Researcher: The target is a DUF433 domain-containing protein from Spirosoma: MKTLIASWEQEVKQSRIVALPEDDAYLQEVGVKVWDVLRHLANGLGEQSLRQTYPSLTQGDVRACELFGYLRAVRRL

The starting minibinder is: MSEEERREMLEFRLEAVEEIERYYEAGALDEFRVRVSVLGRIFPPLREIYREAGPEDQARSLRAERERLRALLA

Here is the predicted structure of the unmutated complex.
Amino acid sequence: MKTLIASWEQEVKQSRIVALPEDDAYLQEVGVKVWDVLRHLANGLGEQSLRQTYPSLTQGDVRACELFGYLRAVRRL
Amino acid sequence: MSEEERREMLEFRLEAVEEIERYYEAGALDEFRVRVSVLGRIFPPLREIYREAGPEDQARSLRAERERLRALLA
Repeated sequence: MKTLIASWEQEVKQSRIVALPEDDAYLQEVGVKVWDVLRHLANGLGEQSLRQTYPSLTQGDVRACELFGYLRAVRRL
Repeated sequence: MSEEERREMLEFRLEAVEEIERYYEAGALDEFRVRVSVLGRIFPPLREIYREAGPEDQARSLRAERERLRALLA
């Protein structure tokens, strides 16, 4: 049994992420798309900058987005 | 962390590296860049990948990582 991956899958399921068609998703209540959060981070901008744009975004939301992006890359979601 | 968990982590990392490489091979460079960044954030020892300037350098680093992981799992 792959317990680490199952734990990550559960973490995403317990998050505010709402899946959309075609591998899209967004954070409920915040309204930002998961891939826009990830793109922001890929541009080298920090979590502090991200929270300036989305004040209600939490560090837990960012972690959930990272796990979502990784799990989609390996086709587990 | 048990040996079983360590092997699971390596296998999962290898799967991610190989899938991300396919984005580069397909020319989907924006999707590739974002996924390389995610990989480096999830696995801190790989964060050097997302610091590299361009997709060719990132792809070369991913190829080296794939080869290293395959050797570890052999």

Modeller: All structures and binding outcomes here come from computation, not measurement.

Researcher: The first round changes the binder's E to S at position 19 and V to R at position 38. What happens?

Modeller: Predicted affinity falls sharply. In the parent, the best design so far, E19 on helix 1 contacts target A73 and forms a salt bridge with target R75, while V38 on helix 2 rests against target L38 and Y70. The variant cannot be placed reliably. Arginine may suit that hydrophobic patch poorly, but the swaps are not separated.

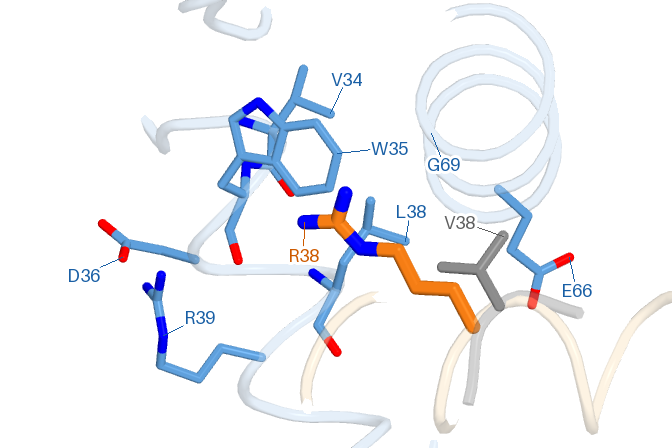
V to R at position 38, overlaid on the parent's pose near target W35, L38 and R39, with the old side chain gray, the new orange and target residues blue. Here and below, any dashes link polar atoms that lie close in one sampled model; some don't hold up in repeat predictions, and the text doesn't count them.

Researcher: What about I to M at position 20?

Modeller: Predicted affinity is lower. Either helix 1 side chain only grazes target A73, so the contacts don't explain it.

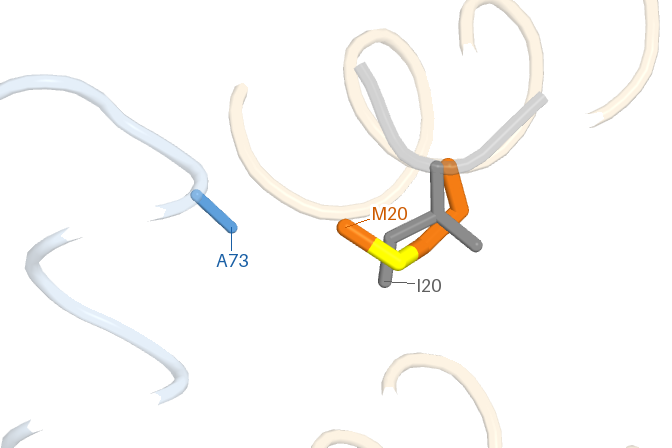
I to M at position 20, beside target A73.

Researcher: And D to Y at position 30, R to E at 33 and L to K at 39?

Modeller: The modelled interface deteriorates severely, leaving no dependable pose. On the parent's helix 2, D30 pairs with target R39, R33 hydrogen-bonds to target N43, and L39 touches target Y70. Reversing the charge at 33 might ease repulsion from target R39, but losing a salt bridge and a hydrophobic contact could outweigh that.

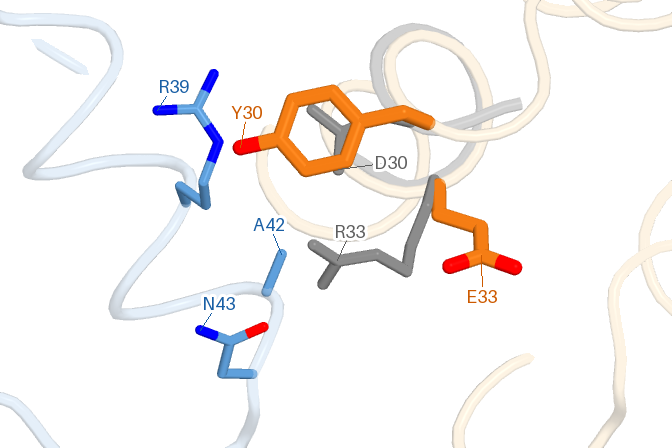
R to E at position 33 and D to Y at 30, overlaid on the parent's pose near target R39, A42 and N43.

Researcher: How about E to R at position 19, R to Y at 41 and F to M at 43?

Modeller: They are predicted to impair binding greatly, and the binder's placement becomes uncertain. Position 19 now matches target R75 in charge, helix 2 gives up the R41 salt bridge to target E66, and the loop loses a ring that met target W8 and Y70. Any of these could contribute.

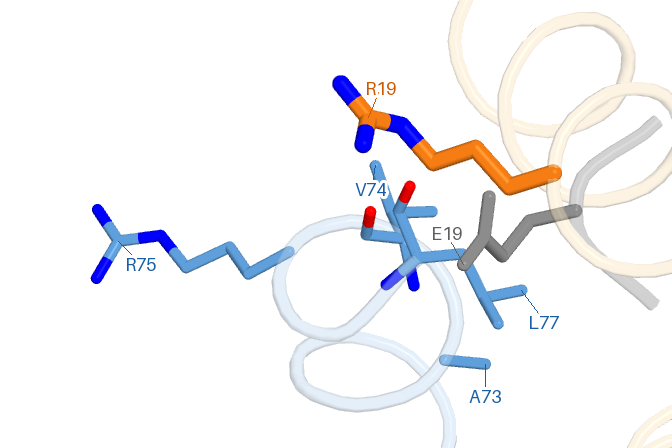
E to R at position 19, near target A73, V74 and R75.

Researcher: What does E to L at position 15 do?

Modeller: Predicted affinity rises, and this becomes the parent. The helix 1 residue loses its salt bridge to target R76 but stays against target V74, whose nonpolar side chain probably suits leucine better.

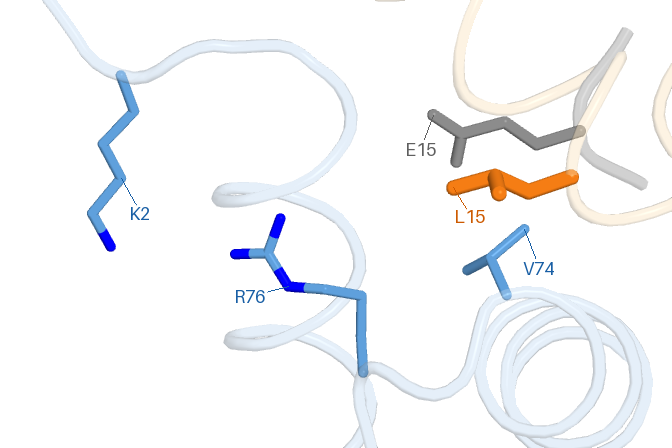
E to L at position 15, near target V74 and R76.

Researcher: Then E to D at position 8 with A to F at 16?

Modeller: Predicted affinity is much lower. On helix 1, residue 8 shifts from target T3 to M1, and residue 16 adds target A73 to its contact with Y70. However, binder R13 and L39 lose their contacts with target Y70, and binder V38 leaves target G69, suggesting a disturbed fit across both helices.

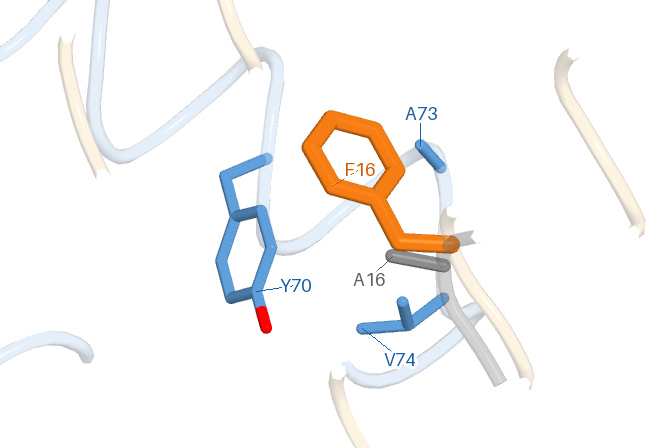
A to F at position 16, near target Y70, A73 and V74.

Researcher: Suppose A to F at position 16 comes with S to Y at 37 and V to I at 38?

Modeller: The modelled interface improves, and all three carry forward. F16 again spans target Y70 and A73. On helix 2, where serine met only target A42, Y37 also reaches target L41 and hydrogen-bonds to target E66. I38 keeps valine's contacts and adds target W35. Elsewhere, binder E5 and Y50 gain hydrogen bonds to the target backbone, while binder F12 and R13 lose theirs to target Y70. The larger side chains may fill the surface better, though none earns individual credit.

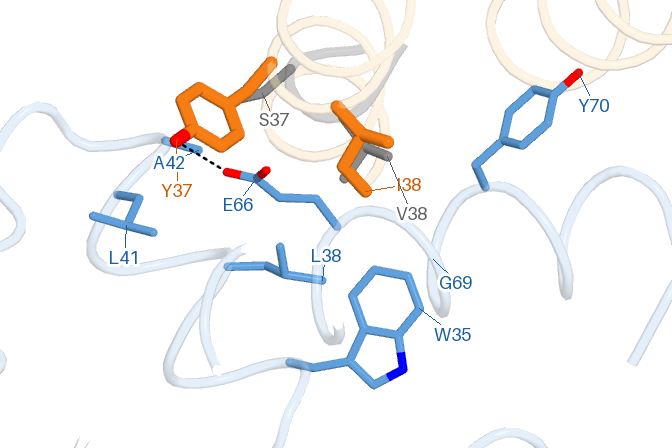
V to I at position 38 and S to Y at 37, near target W35, L41, A42 and E66.

Researcher: What follows from E to P at position 19 and Y to M at 37?

Modeller: Predicted affinity falls steeply, and no trustworthy pose emerges. Binder E19 only brushes target A73 in this parent, but proline could distort helix 1. Methionine also lacks the hydroxyl that tyrosine offers target E66.

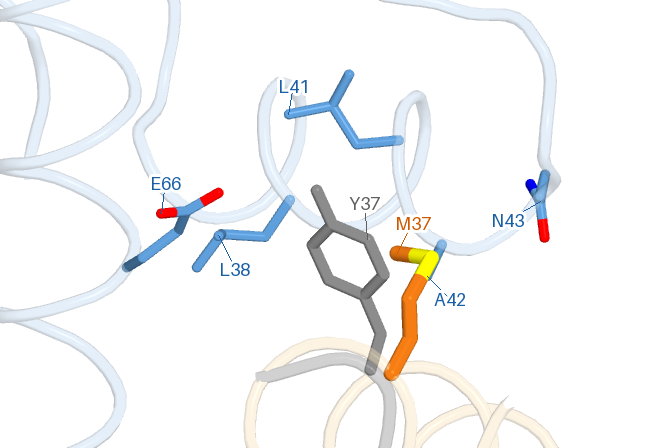
Y to M at position 37, overlaid on the parent's pose near target L41, A42 and E66.

Researcher: And I to L at position 42?

Modeller: That swap is predicted to be neutral, so the parent stays. Both helix 2 residues nestle among target W8, E66, L67 and Y70, which apparently accommodate either hydrophobic shape.

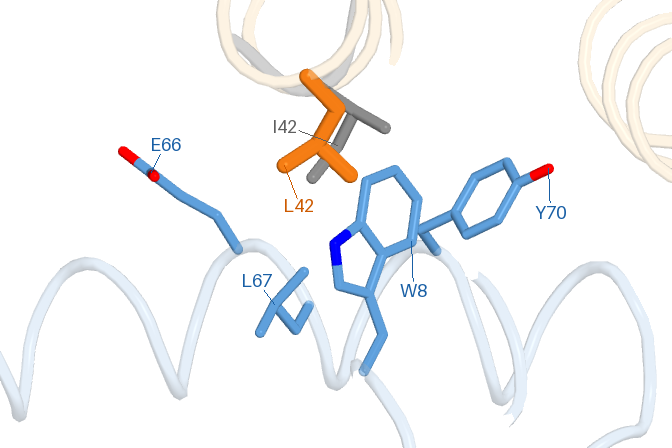
I to L at position 42, among target W8, E66, L67 and Y70.

Researcher: What about F to Y at position 43?

Modeller: It is predicted to be strongly deleterious. Phenylalanine in this loop leans on target Y70, whereas tyrosine finds no lasting contact. Binder E5 and M9 also lose contacts around target T3 and L4. The added hydroxyl may be hard to accommodate, shifting the binder.

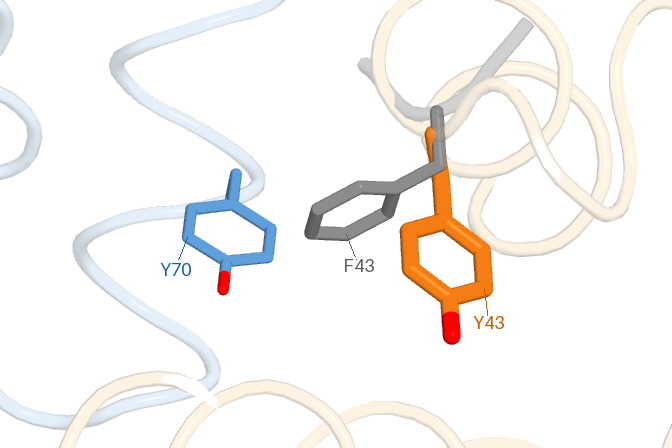
F to Y at position 43, beside target Y70.

Researcher: How do F to A at position 12 and D to E at 30 fare?

Modeller: Predicted affinity is higher, and both join the parent. On helix 1, F12 touched target I5, V74 and R76; alanine keeps only V74. On helix 2, D30 had no stable partner left, while the longer glutamate reaches target R39. Binder E8 and E19 also settle against target I5 and A73, respectively. Less bulk, longer reach or both could be responsible.

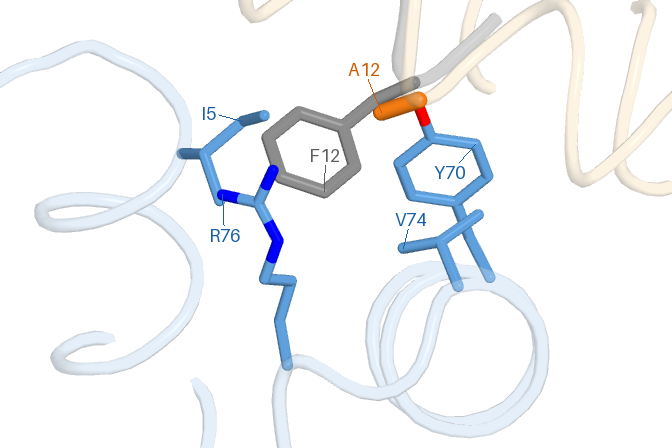
F to A at position 12, near target I5, V74 and R76.

Researcher: And E to A at position 8 with V to T at 34?

Modeller: Predicted affinity is about unchanged, and neither is kept. Alanine gives up a salt bridge to target R76, while threonine on helix 2 retains target W35, L38 and A42 but loses R39. The lost contacts seem dispensable here.

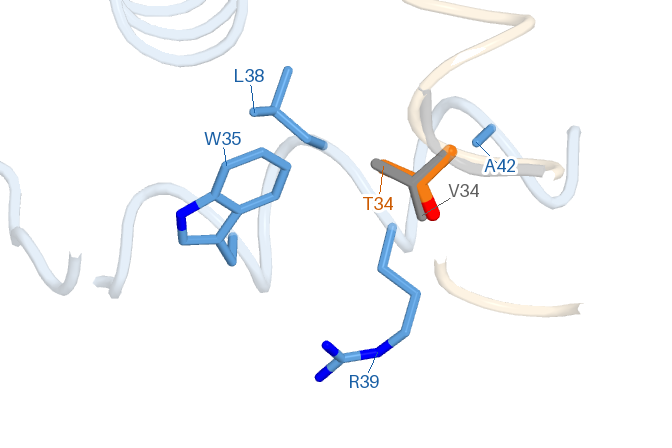
V to T at position 34, near target W35, L38, R39 and A42.

Researcher: What of E to G at position 5, F to N at 16 and E to D at 19?

Modeller: These helix 1 swaps are predicted to impair binding. Residue 5 lets go of target T3, residue 16 keeps target Y70 but loses A73, and residue 19 now scarcely reaches that alanine. Binder Y50 also leaves target A42. The smaller side chains plausibly cover too little surface.

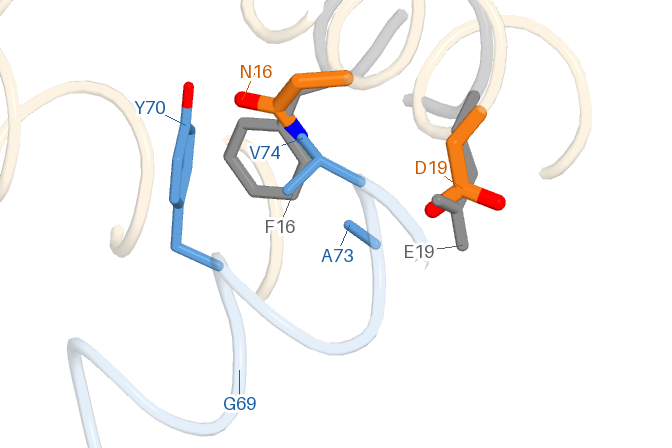
F to N at position 16 and E to D at 19, near target Y70 and A73.

Researcher: What does E to D at position 8 do alone?

Modeller: Predicted affinity holds roughly level, and the parent stands. Aspartate keeps the salt bridge to target R76 without glutamate's packing against target I5 and R76. The earlier drop involving this swap therefore probably depended on its partner swap or that parent.

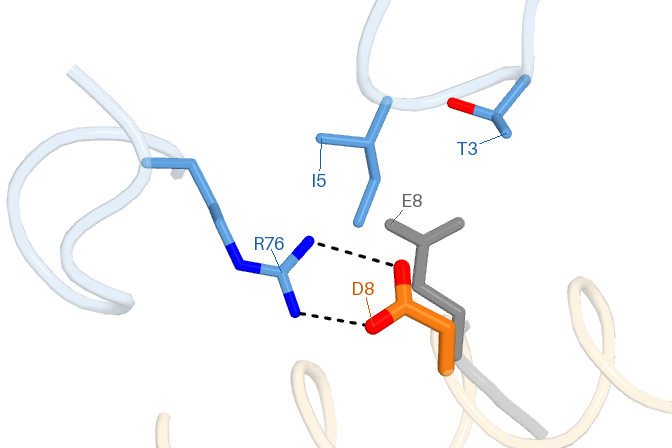
E to D at position 8, near target T3, I5 and R76.

Researcher: And M to V at position 9, Y to L at 37 and R to Y at 41?

Modeller: Predicted affinity is far lower, with no reliable placement. The parent's M9, on helix 1, lies against target L4, I5 and W8, which valine may be too short to span. The other swaps replace both of the binder's polar partners for target E66, another plausible cause.

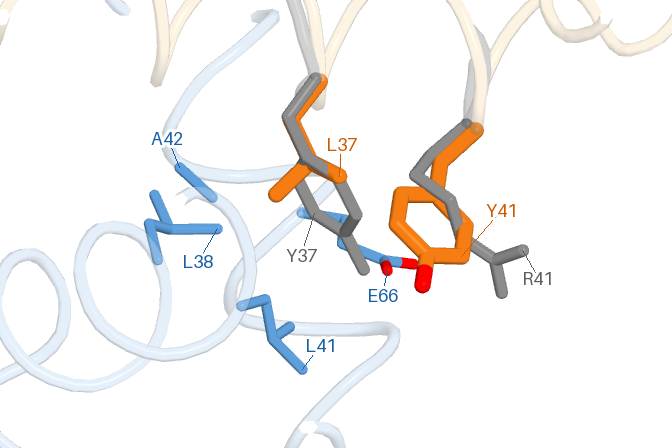
Y to L at position 37 and R to Y at 41, near target L41, A42 and E66.

Researcher: How about R to Q at position 13 and R to F at 33?

Modeller: The modelled interface deteriorates. Residue 13 on helix 1 skims target Y70 before and after, and residue 33 on helix 2 stays marginal near target A42. Binder V34 and Y50 both lose that alanine, which may outweigh a new salt bridge from binder E30 to target R39.

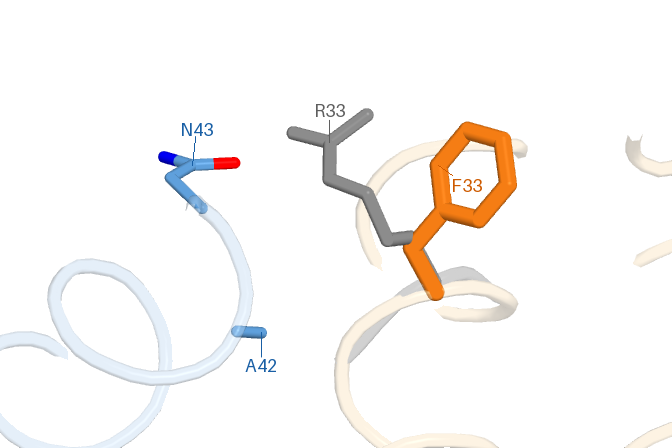
R to F at position 33, near target A42 and N43.

Researcher: Which design is best overall?

Modeller: The one carrying A12, L15, F16, E30, Y37 and I38, with predicted affinity far above the start: MSEEERREMLEARLLFVEEIERYYEAGALEEFRVRVYILGRIFPPLREIYREAGPEDQARSLRAERERLRALLA

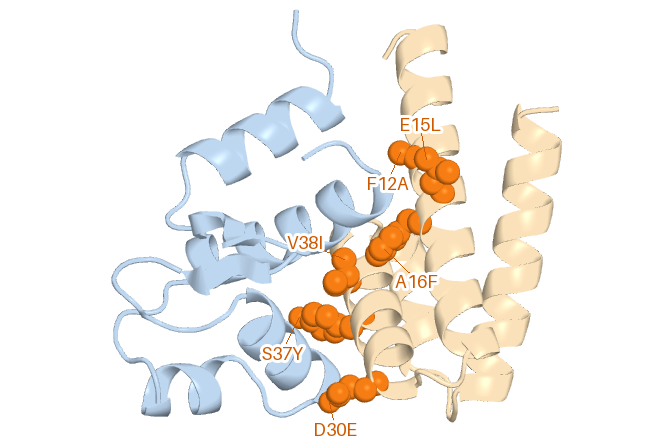
The final complex, with the target pale blue, the binder pale orange and side chains that differ from the start as orange spheres.

Researcher: What does this target want from a binder?

Modeller: The predictions favor hydrophobic coverage of target Y70 by binder F16, I38, F43 and either isoleucine or leucine at 42. Binder M9 covers target L4, I5 and W8, and binder V34 covers target W35 and L38. Near target V74, leucine beats glutamate at 15, and alanine suffices at 12. The favored polar arrangement has binder Y37 and R41 engaging target E66, and E30 beside target R39, while position 8 is more forgiving.

The predictions argue against tyrosine at 43 and methionine at 20. Less certainly, since these swaps came in groups, they discourage positive charge at 38 or 39, replacing E19, a small polar residue at 16, and removing the partners of target E66.